Minibinder variants against PqqD from Bacillaceae

The target was coenzyme PQQ synthesis protein D (PqqD), a small protein that carries the precursor peptide in the making of the cofactor PQQ. The sequence may be one domain of it.

Target: METYIRQADLEAIEMEGSWVILNPNDYTVTKLNALGSVCWELLTKEQSVQSLTEQIQKDFEVSSEIVQNDITQFLGELMDAGLITK

Starting minibinder, 93 residues: MSKKELLETLEEFEKSIDSKDYEELIKGIEELIDKAEELQKKDKKLSKWIRKFLRLMLDYLKENGEKNDENFEKFKKRLKKAIKIIKKQIKEN

Folding the sequences together gives this model.
């Protein structure tokens, strides 16, 4: 089972439930949407796609399959941007 | 513009954030963006990164910062954090 966690050396600023993540090593600035911001907050601890889906599904009236697919794609994007690690 | 001159400007701005009203804060951030652009000749990546970050803060302020005093004071706190992050990056570069 694959788990993910936030990279330790990033800075982030929260504004109105949206997170802006600063990666000074790559000189990137990433703005997260609402789902991504919730995931980001949970990723202070190791999380799997399944554990994220279970926690997020309770707060949204959307099927678990849709949430899981969106989370999977989002985690891939964060991995590619260097913001999380396995 | 030298990194030292930009740092001094950022420190002076940081000290004045609490005393600025909405329009003064907008102008101050715009001036910081202009000064960060002057760094482009010496460090293009750092200049671009600073300007992108400050522009995101400016856009948020223009869209949300005048709505009520609580949101404006929260923004000031976030802006101070942003300035500290920028200063740290300049010092480490």

The site was mostly strand. Its nonpolar part was made of target Ile13, Met15, Val20, Leu22, Val29 and the ring of Tyr27, with Pro24 in a loop at one end. Acidic Glu11, Glu14 and Glu16 lay along the same surface. The starting binder covered it with helices 3 and 4. On helix 3, Trp49 touched target Leu22, Pro24, Tyr27 and Thr28, Phe53 covered Ile13 and Leu22, and Met57 and Tyr60 reached Met15. On helix 4, Arg78 formed a salt bridge with Glu14, Ile85 lay against Glu11, Ile13 and Leu22, and Lys88 formed a salt bridge with Glu11.

Both the structures and the binding outcomes here came from computation; nothing was measured. Each variant was built on the working design and replaced it only when predicted to bind better.

1. Lys52→Tyr/Phe53→Trp, on helix 3, was a predicted loss, and the working design stayed as it was. Lys52 had lain against target Val29, and Phe53 against Ile13 and Leu22. The model could not place the variant reliably, so its new contacts are unknown. Two broad aromatic side chains in a row were possibly too bulky for this stretch.

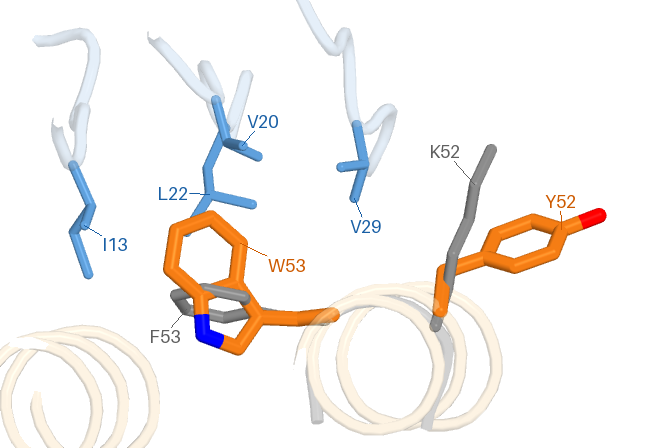
Binder mutations Lys52→Tyr and Phe53→Trp near target Ile13, Val20, Leu22 and Val29, with old side chains in gray, new ones in orange and target residues in blue. Each close-up shows one of several predicted models, with close polar atoms joined by dashes; the text counts only contacts that most of the models share.

2. Lys52→Ile/Phe53→Val/Met57→Leu/Lys81→Arg was predicted to bind about as well as the working design, and was not adopted. Ile52 kept the contact with target Val29, but Val53 held only Leu22 and lost Ile13, while Leu57 merely grazed Met15. On helix 4, Arg81 kept Lys81's hydrogen bond to the backbone of Ala12 and added a salt bridge with Glu11. Binder Tyr60 also gained a hydrogen bond to Glu16, and Arg78 no longer lay against Glu14. The new polar contacts may have offset the thinner nonpolar ones.

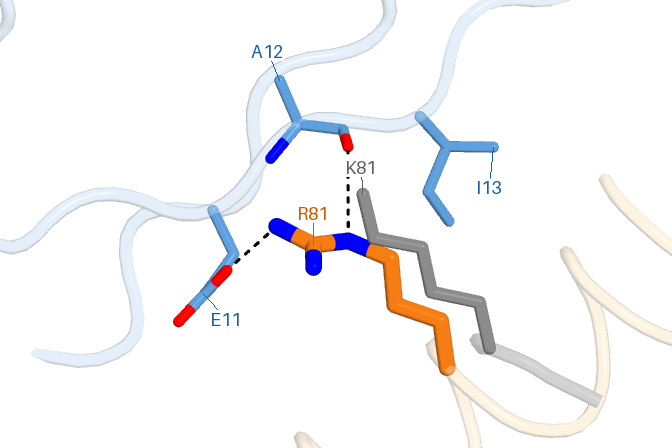
Binder mutation Lys81→Arg near target Glu11, Ala12 and Ile13.

3. Lys45→Val/Arg78→His left predicted binding essentially unchanged, so neither mutation was kept. Val45, on helix 3, still sat against target Tyr27. His78, on helix 4, touched only Met15, whereas Arg78 had also contacted Ile13 and Glu14, with a salt bridge to Glu14 and a hydrogen bond to its backbone. Nothing in the contacts shows why so large a loss carried no predicted cost.

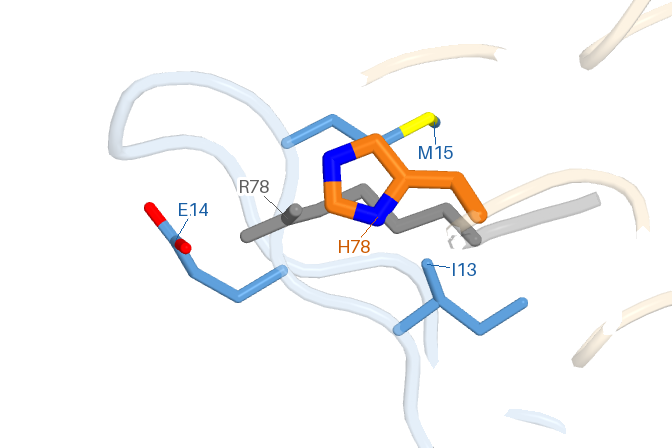
Binder mutation Arg78→His near target Ile13, Glu14 and Met15.

4. Asn64→Tyr/Gln89→Ile came out level with the working design in silico and was set aside. At the end of helix 3, Tyr64 rested on target Glu16, which Asn64 had only brushed. On helix 4, Ile89 took over Gln89's contact with Pro24, and Arg78 lost its contact with Glu14. Pro24 is nonpolar and offers little to a polar group, which may be why the two side chains at 89 served equally.

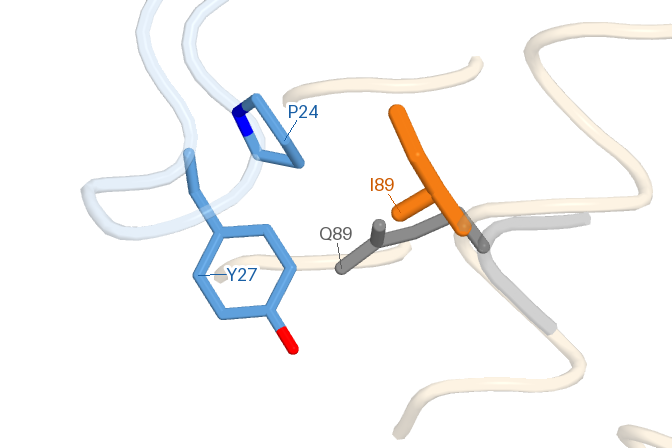
Binder mutation Gln89→Ile near target Pro24 and Tyr27.

5. Trp49→Met/Arg78→Lys was a large predicted gain, and both mutations were carried forward. Met49 kept target Leu22 and Tyr27 but gave up Pro24, Thr28 and the hydrogen bond to the backbone of Thr28. Lys78 kept the salt bridge with Glu14, the hydrogen bond to its backbone and the contact with Ile13, losing only Met15. Elsewhere Phe53 gained Val20, Ile85 lost Leu22 and Gln89 lost Pro24. A slimmer, more flexible side chain at 49 may have let its neighbors settle better, though the variant does not separate the two mutations.

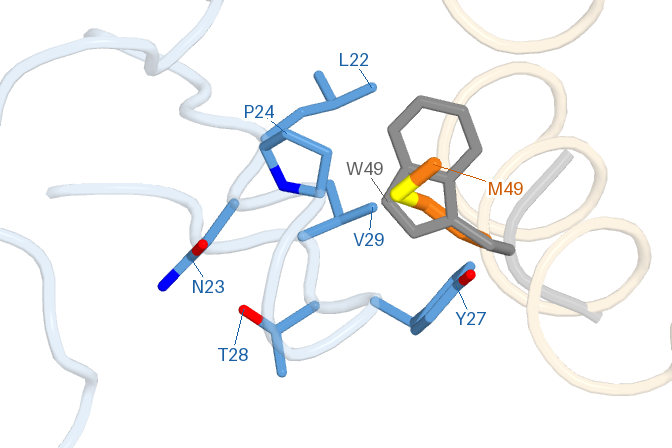
Binder mutation Trp49→Met near target Leu22, Asn23, Pro24, Tyr27, Thr28 and Val29.

6. Lys45→Phe/Met49→Glu/Leu56→Ala/Ile85→Leu was expected to be a far weaker binder, and the working design stood. Before the change, Lys45 sat on target Tyr27, Met49 on Leu22 and Tyr27, and Ile85 on Glu11, while Leu56 skimmed Val20 and Val29. No trustworthy placement came out for the variant. A charged Glu49 would be poorly suited to the nonpolar Leu22, a likely part of the problem, but four mutations changed together.

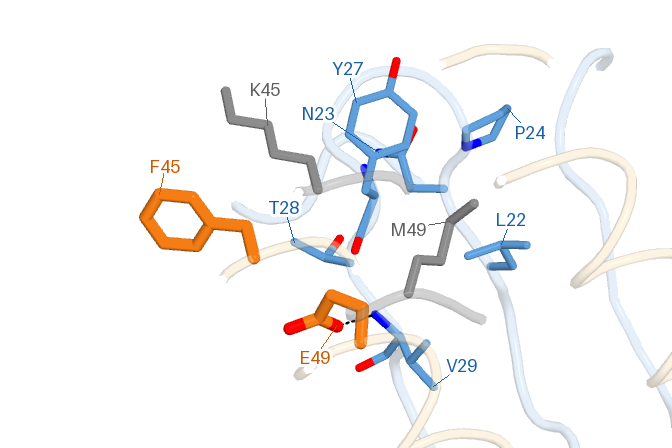
Binder mutations Lys45→Phe and Met49→Glu near target Leu22, Asn23, Pro24, Tyr27, Thr28 and Val29.

7. Tyr60→Ile/Lys78→Gln/Ala82→Arg strongly underperformed the working design in silico and was dropped. Tyr60 had covered target Met15 and Glu16, Lys78 had held Glu14 through its salt bridge, and the small Ala82 had just met Ile13. The model again gave no dependable interface. Gln78 has no charge with which to replace the salt bridge, which may have contributed.

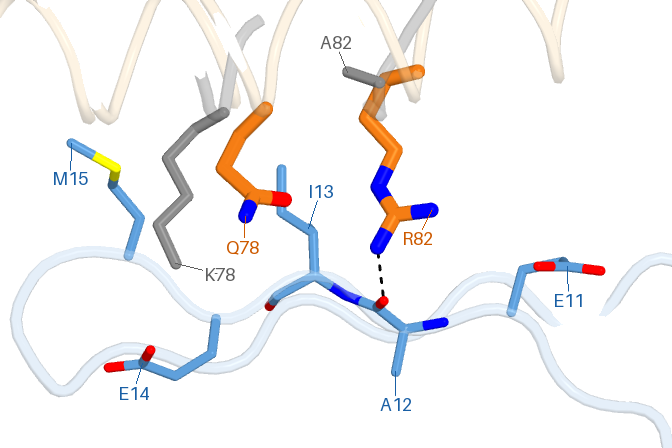
Binder mutations Lys78→Gln and Ala82→Arg near target Glu11, Ala12, Ile13, Glu14 and Met15.

8. Lys4→Glu/Glu5→Lys/Asn64→Ile was a predicted gain, and all three mutations joined the working design. Residues 4 and 5, on helix 1, had no steady contact with the target before or after, and the swap left the net charge unchanged. Asn64 had only skimmed target Glu16, and Ile64 lost even that. The contacts therefore offer no explanation, and the gain cannot be assigned to one mutation.

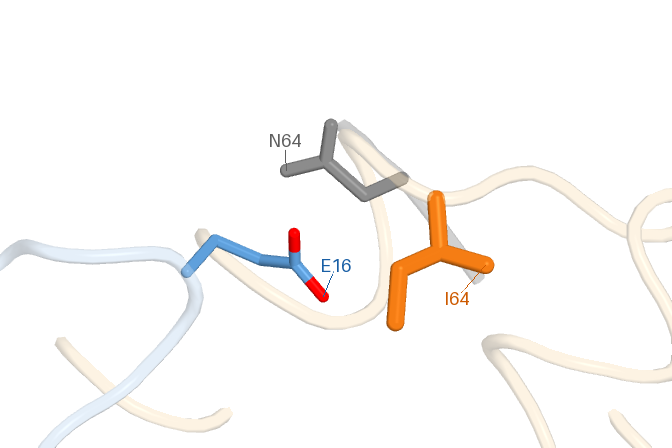
Binder mutation Asn64→Ile near target Glu16.

9. Lys45→Glu/Lys78→Leu/Ala82→Arg was computed to be highly unfavorable, so the working design was kept. Lys45 had rested on target Tyr27. Lys78 had touched Ile13 and Met15 while bonding to Glu14 by salt bridge and backbone hydrogen bond. The variant's own interface could not be modelled with confidence. Leu78 might suit the nonpolar neighbors but cannot pair with Glu14's charge, a plausible share of the loss.

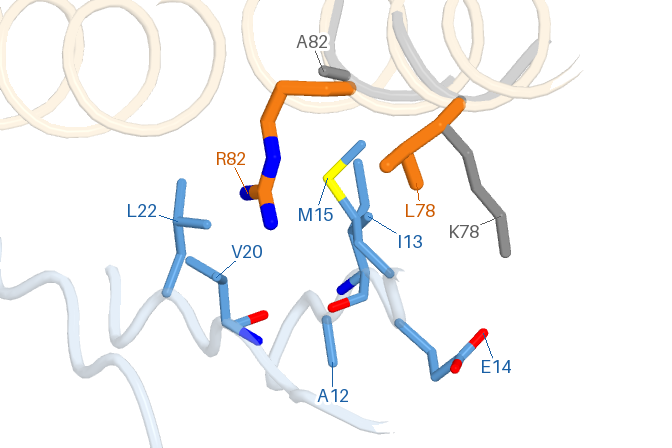
Binder mutations Lys78→Leu and Ala82→Arg, laid onto the earlier design's pose, near target Ala12, Ile13, Glu14, Met15, Val20 and Leu22.

10. Lys62→Ile/Asn71→Ala/Lys78→Glu was predicted to weaken binding, and none of it was retained. Residue 62 had no steady target contact in either form, and Asn71 had only grazed target Glu16. Glu78 lost the salt bridge and the hydrogen bond, keeping slight contact with Ile13 and Glu14, and Leu56 lost Lys31. Putting a negative side chain beside the negative Glu14 is the likeliest cause, since the other two positions did so little at the interface.

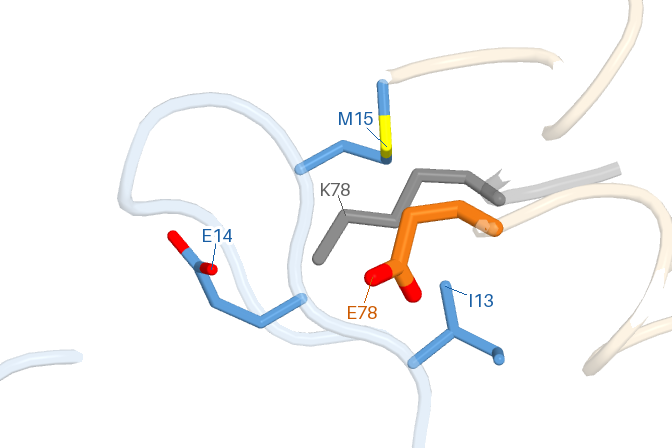
Binder mutation Lys78→Glu near target Ile13, Glu14 and Met15.

11. Met49→Ser/Gln89→Met was a large predicted loss and went no further. Met49 had covered target Leu22, Tyr27 and Val29. Ser49 kept Tyr27, with a hydrogen bond to its backbone, but lost the other two. Met89 reached Leu22 and Tyr27, yet Phe53 let go of Leu22. A small polar side chain probably filled the nonpolar spot at 49 poorly, and the new Met nearby did not make up for it.

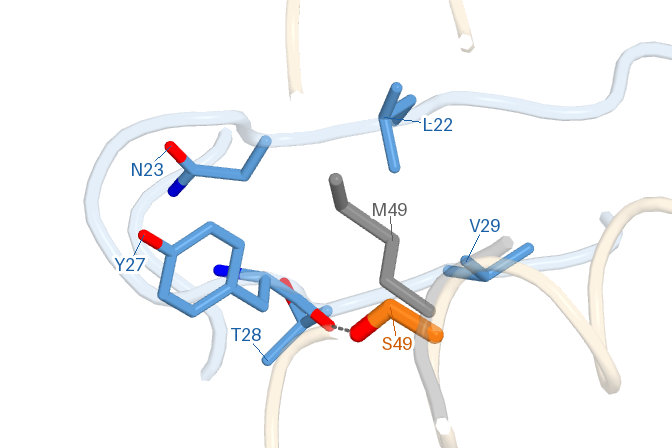
Binder mutation Met49→Ser near target Leu22, Asn23, Tyr27, Thr28 and Val29.

12. Met49→Phe/Phe53→Leu/Lys78→Arg/Gln89→Lys was expected to bind far more weakly, and the working design remained. Phe49 touched target Tyr27, Thr28 and Val29 but not Leu22. Leu53 kept only Leu22, where Phe53 had also covered Ile13, Val20 and Val29. Arg78 preserved every bond to Glu14, and Lys89 gained a hydrogen bond to the backbone of Pro24. Ile85 gained Leu22, while Leu56 lost Lys31 and Asn93 lost its packing against Tyr27. The reduced nonpolar cover from residue 53 may have outweighed the polar gains.

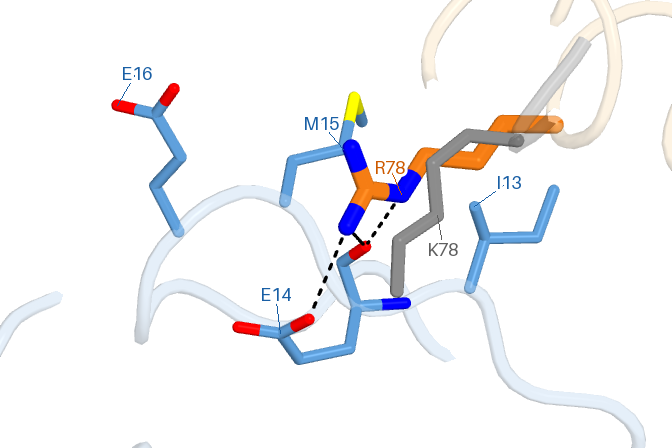
Binder mutation Lys78→Arg near target Ile13, Glu14, Met15 and Glu16.

13. Ser19→Lys/Lys52→Asp/Leu56→Ile/Lys81→Gln outperformed the working design in silico, and all four mutations were carried forward. Residue 19, on helix 1, had no steady target contact. Asp52 stayed against target Val29 but lost Lys52's hydrogen bond to its backbone. Ile56 kept Val20 and Lys31, Gln81 only skimmed Ile13, and Tyr60 lost Glu16. On contacts alone the interface looked slightly thinner, so the source of the gain stays open.

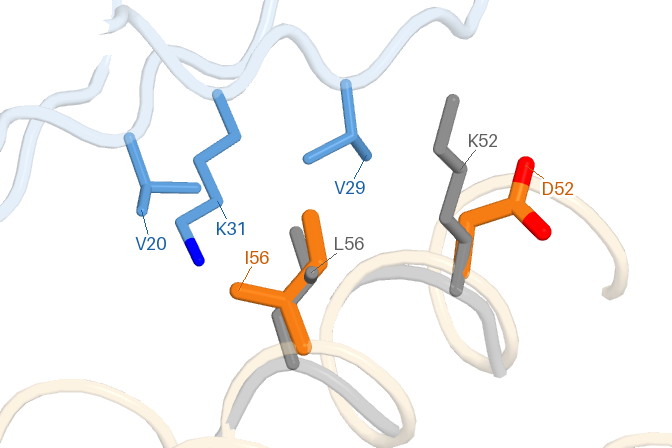
Binder mutations Lys52→Asp and Leu56→Ile near target Val20, Val29 and Lys31.

14. Lys45→Pro/Lys62→Glu made no real difference to predicted binding and was not taken up. Pro45 still lay against target Tyr27, Met49 gained Pro24, and residue 62 stayed clear of the target. The contact with Tyr27 apparently did not need a charge at 45.

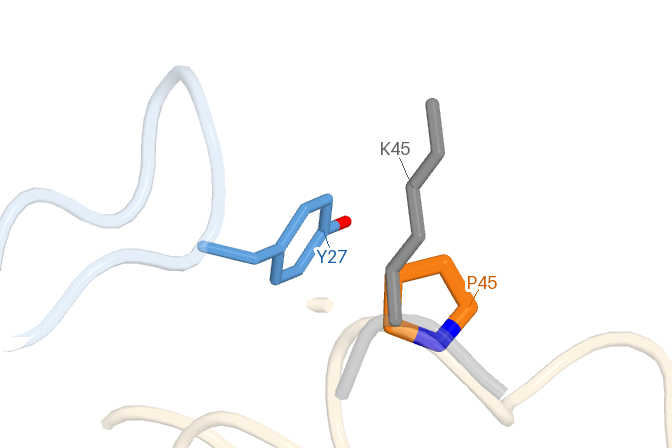
Binder mutation Lys45→Pro near target Tyr27.

15. Lys45→Tyr/Tyr60→Met/Gln81→Val/Ile85→Asn was predicted to weaken binding greatly, leaving the working design in place. Tyr45 kept target Tyr27, Met60 kept Met15, Val81 settled on Ile13 and Asn85 still met Glu11. Lys78 gained contact with Glu14 and Gln89 with Pro24, but Met57 and Phe75 both lost Met15. Swapping nonpolar Ile85 for polar Asn may have hurt, though the mutations were not separated.

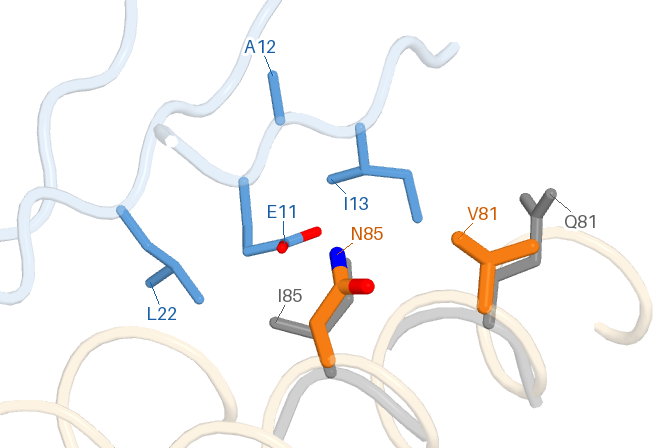
Binder mutations Gln81→Val and Ile85→Asn near target Glu11, Ala12, Ile13 and Leu22.

16. Lys45→Pro/Ile83→Val matched the working design in predicted binding, so nothing changed. Pro45 again held target Tyr27 and Met49 again gained Pro24, while Asn93 lost its packing against Tyr27. Residue 83, on helix 4, had no steady target contact either way. Ile and Val are both nonpolar and close in size, which fits the flat result.

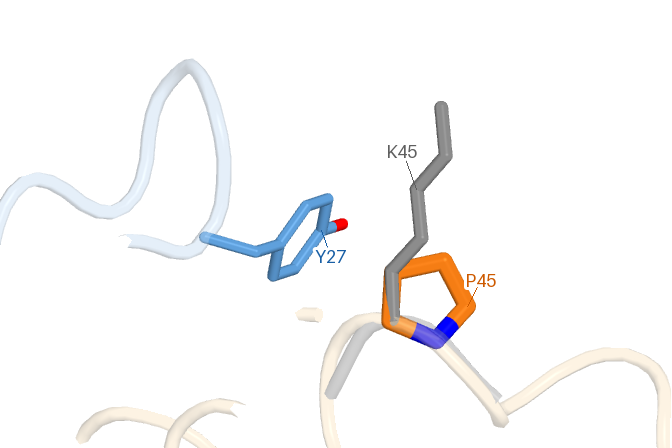
Binder mutation Lys45→Pro, tested alongside Ile83→Val, near target Tyr27.

17. Asn71→Lys/Ala82→Leu/Gln89→Gly was a large predicted loss and was discarded. Lys71 only brushed target Glu16, as Asn71 had. Leu82 and Ile85 both gained Ile13, while Gly89 lost the light touch on Glu11 and Pro24. More nonpolar contact thus came with a worse prediction; the bulkier residue 82 may have crowded the helix against the target.

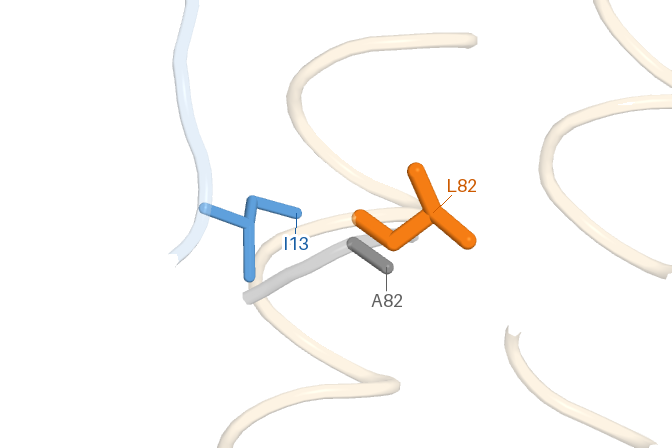
Binder mutation Ala82→Leu near target Ile13.

18. Met49→Val/Ile56→Leu/Gln89→Gly/Asn93→Ile was computed to be strongly unfavorable, and the working design was left alone. Val49 touched target Tyr27, Thr28 and Val29 but lost Leu22. Leu56 only grazed Val20 and Val29, and Ile93 kept Tyr27 without the hydrogen bond. Leu46 lost Tyr27, and Phe75 and Lys78 lost Met15, against one gain, Tyr60 on Glu16. Val is shorter than Met, which may explain the lost reach to Leu22.

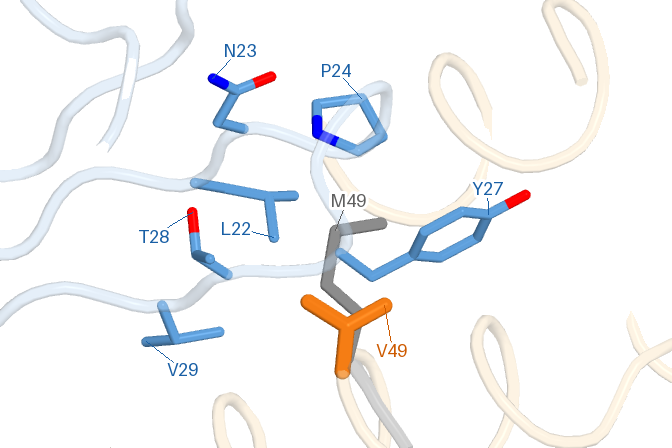
Binder mutation Met49→Val near target Leu22, Asn23, Pro24, Tyr27, Thr28 and Val29.

19. Lys20→Ala/Lys62→Glu/Lys74→Arg was predicted to be neither stronger nor weaker, and was not adopted. Residues 20 and 62 had no steady target contact. Arg74, on helix 4, formed a salt bridge with target Glu16, which Lys74 had only skimmed. A salt bridge in reach of water often adds little, which may be the case here.

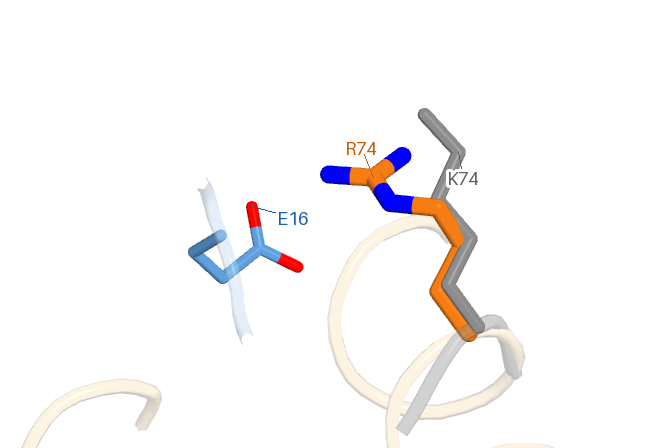
Binder mutation Lys74→Arg near target Glu16.

The best design overall was the one from variant 13, with a large predicted gain over the start. It carried Lys4→Glu, Glu5→Lys, Ser19→Lys, Trp49→Met, Lys52→Asp, Leu56→Ile, Asn64→Ile, Arg78→Lys and Lys81→Gln.

Final design: MSKEKLLETLEEFEKSIDKKDYEELIKGIEELIDKAEELQKKDKKLSKMIRDFLRIMLDYLKEIGEKNDENFEKFKKKLKQAIKIIKKQIKEN

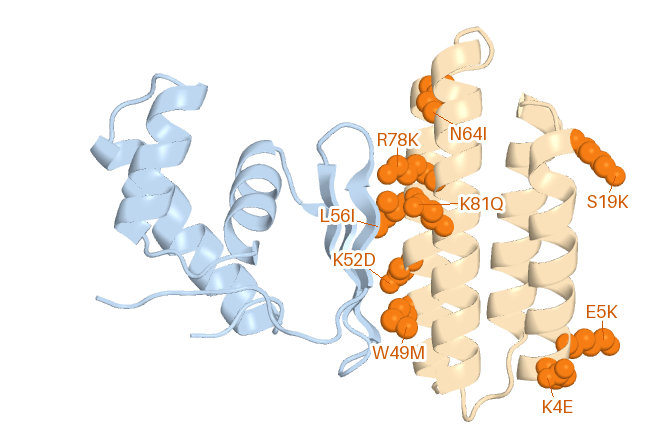
The whole final complex, with the target in pale blue, the binder in pale orange and the side chains that differ from the start as orange spheres.

The predictions favored a nonpolar face on helix 3 flanked by a few well-placed charges on helix 4. Position 49 wanted Met, against target Leu22 and Tyr27: Trp was replaced in a large gain, and Glu, Ser, Phe and Val all appeared in large losses, though always with other mutations. Phe53 covered the most nonpolar target residues; Trp and Leu there came with losses, while Val was neutral in the starting design. Ile56, Met57, Tyr60 and Phe75 completed the nonpolar cover over Val20 and Met15.

Position 78 suited Lys, beside target Glu14. Glu there was the clearest thing to avoid, and Gln and Leu came with large losses, yet His cost nothing in the starting design, so the need for a charge is likely but not settled. Lys88 paired with Glu11 throughout and was never tested. Ile85 was best left nonpolar, and Ala82 small, since both Arg and Leu there came with large losses.

Position 45 was forgiving: Val and Pro held Tyr27 as well as Lys did. An added contact or salt bridge was no guarantee of a better prediction, and two of the three gains came with no contact that explained them.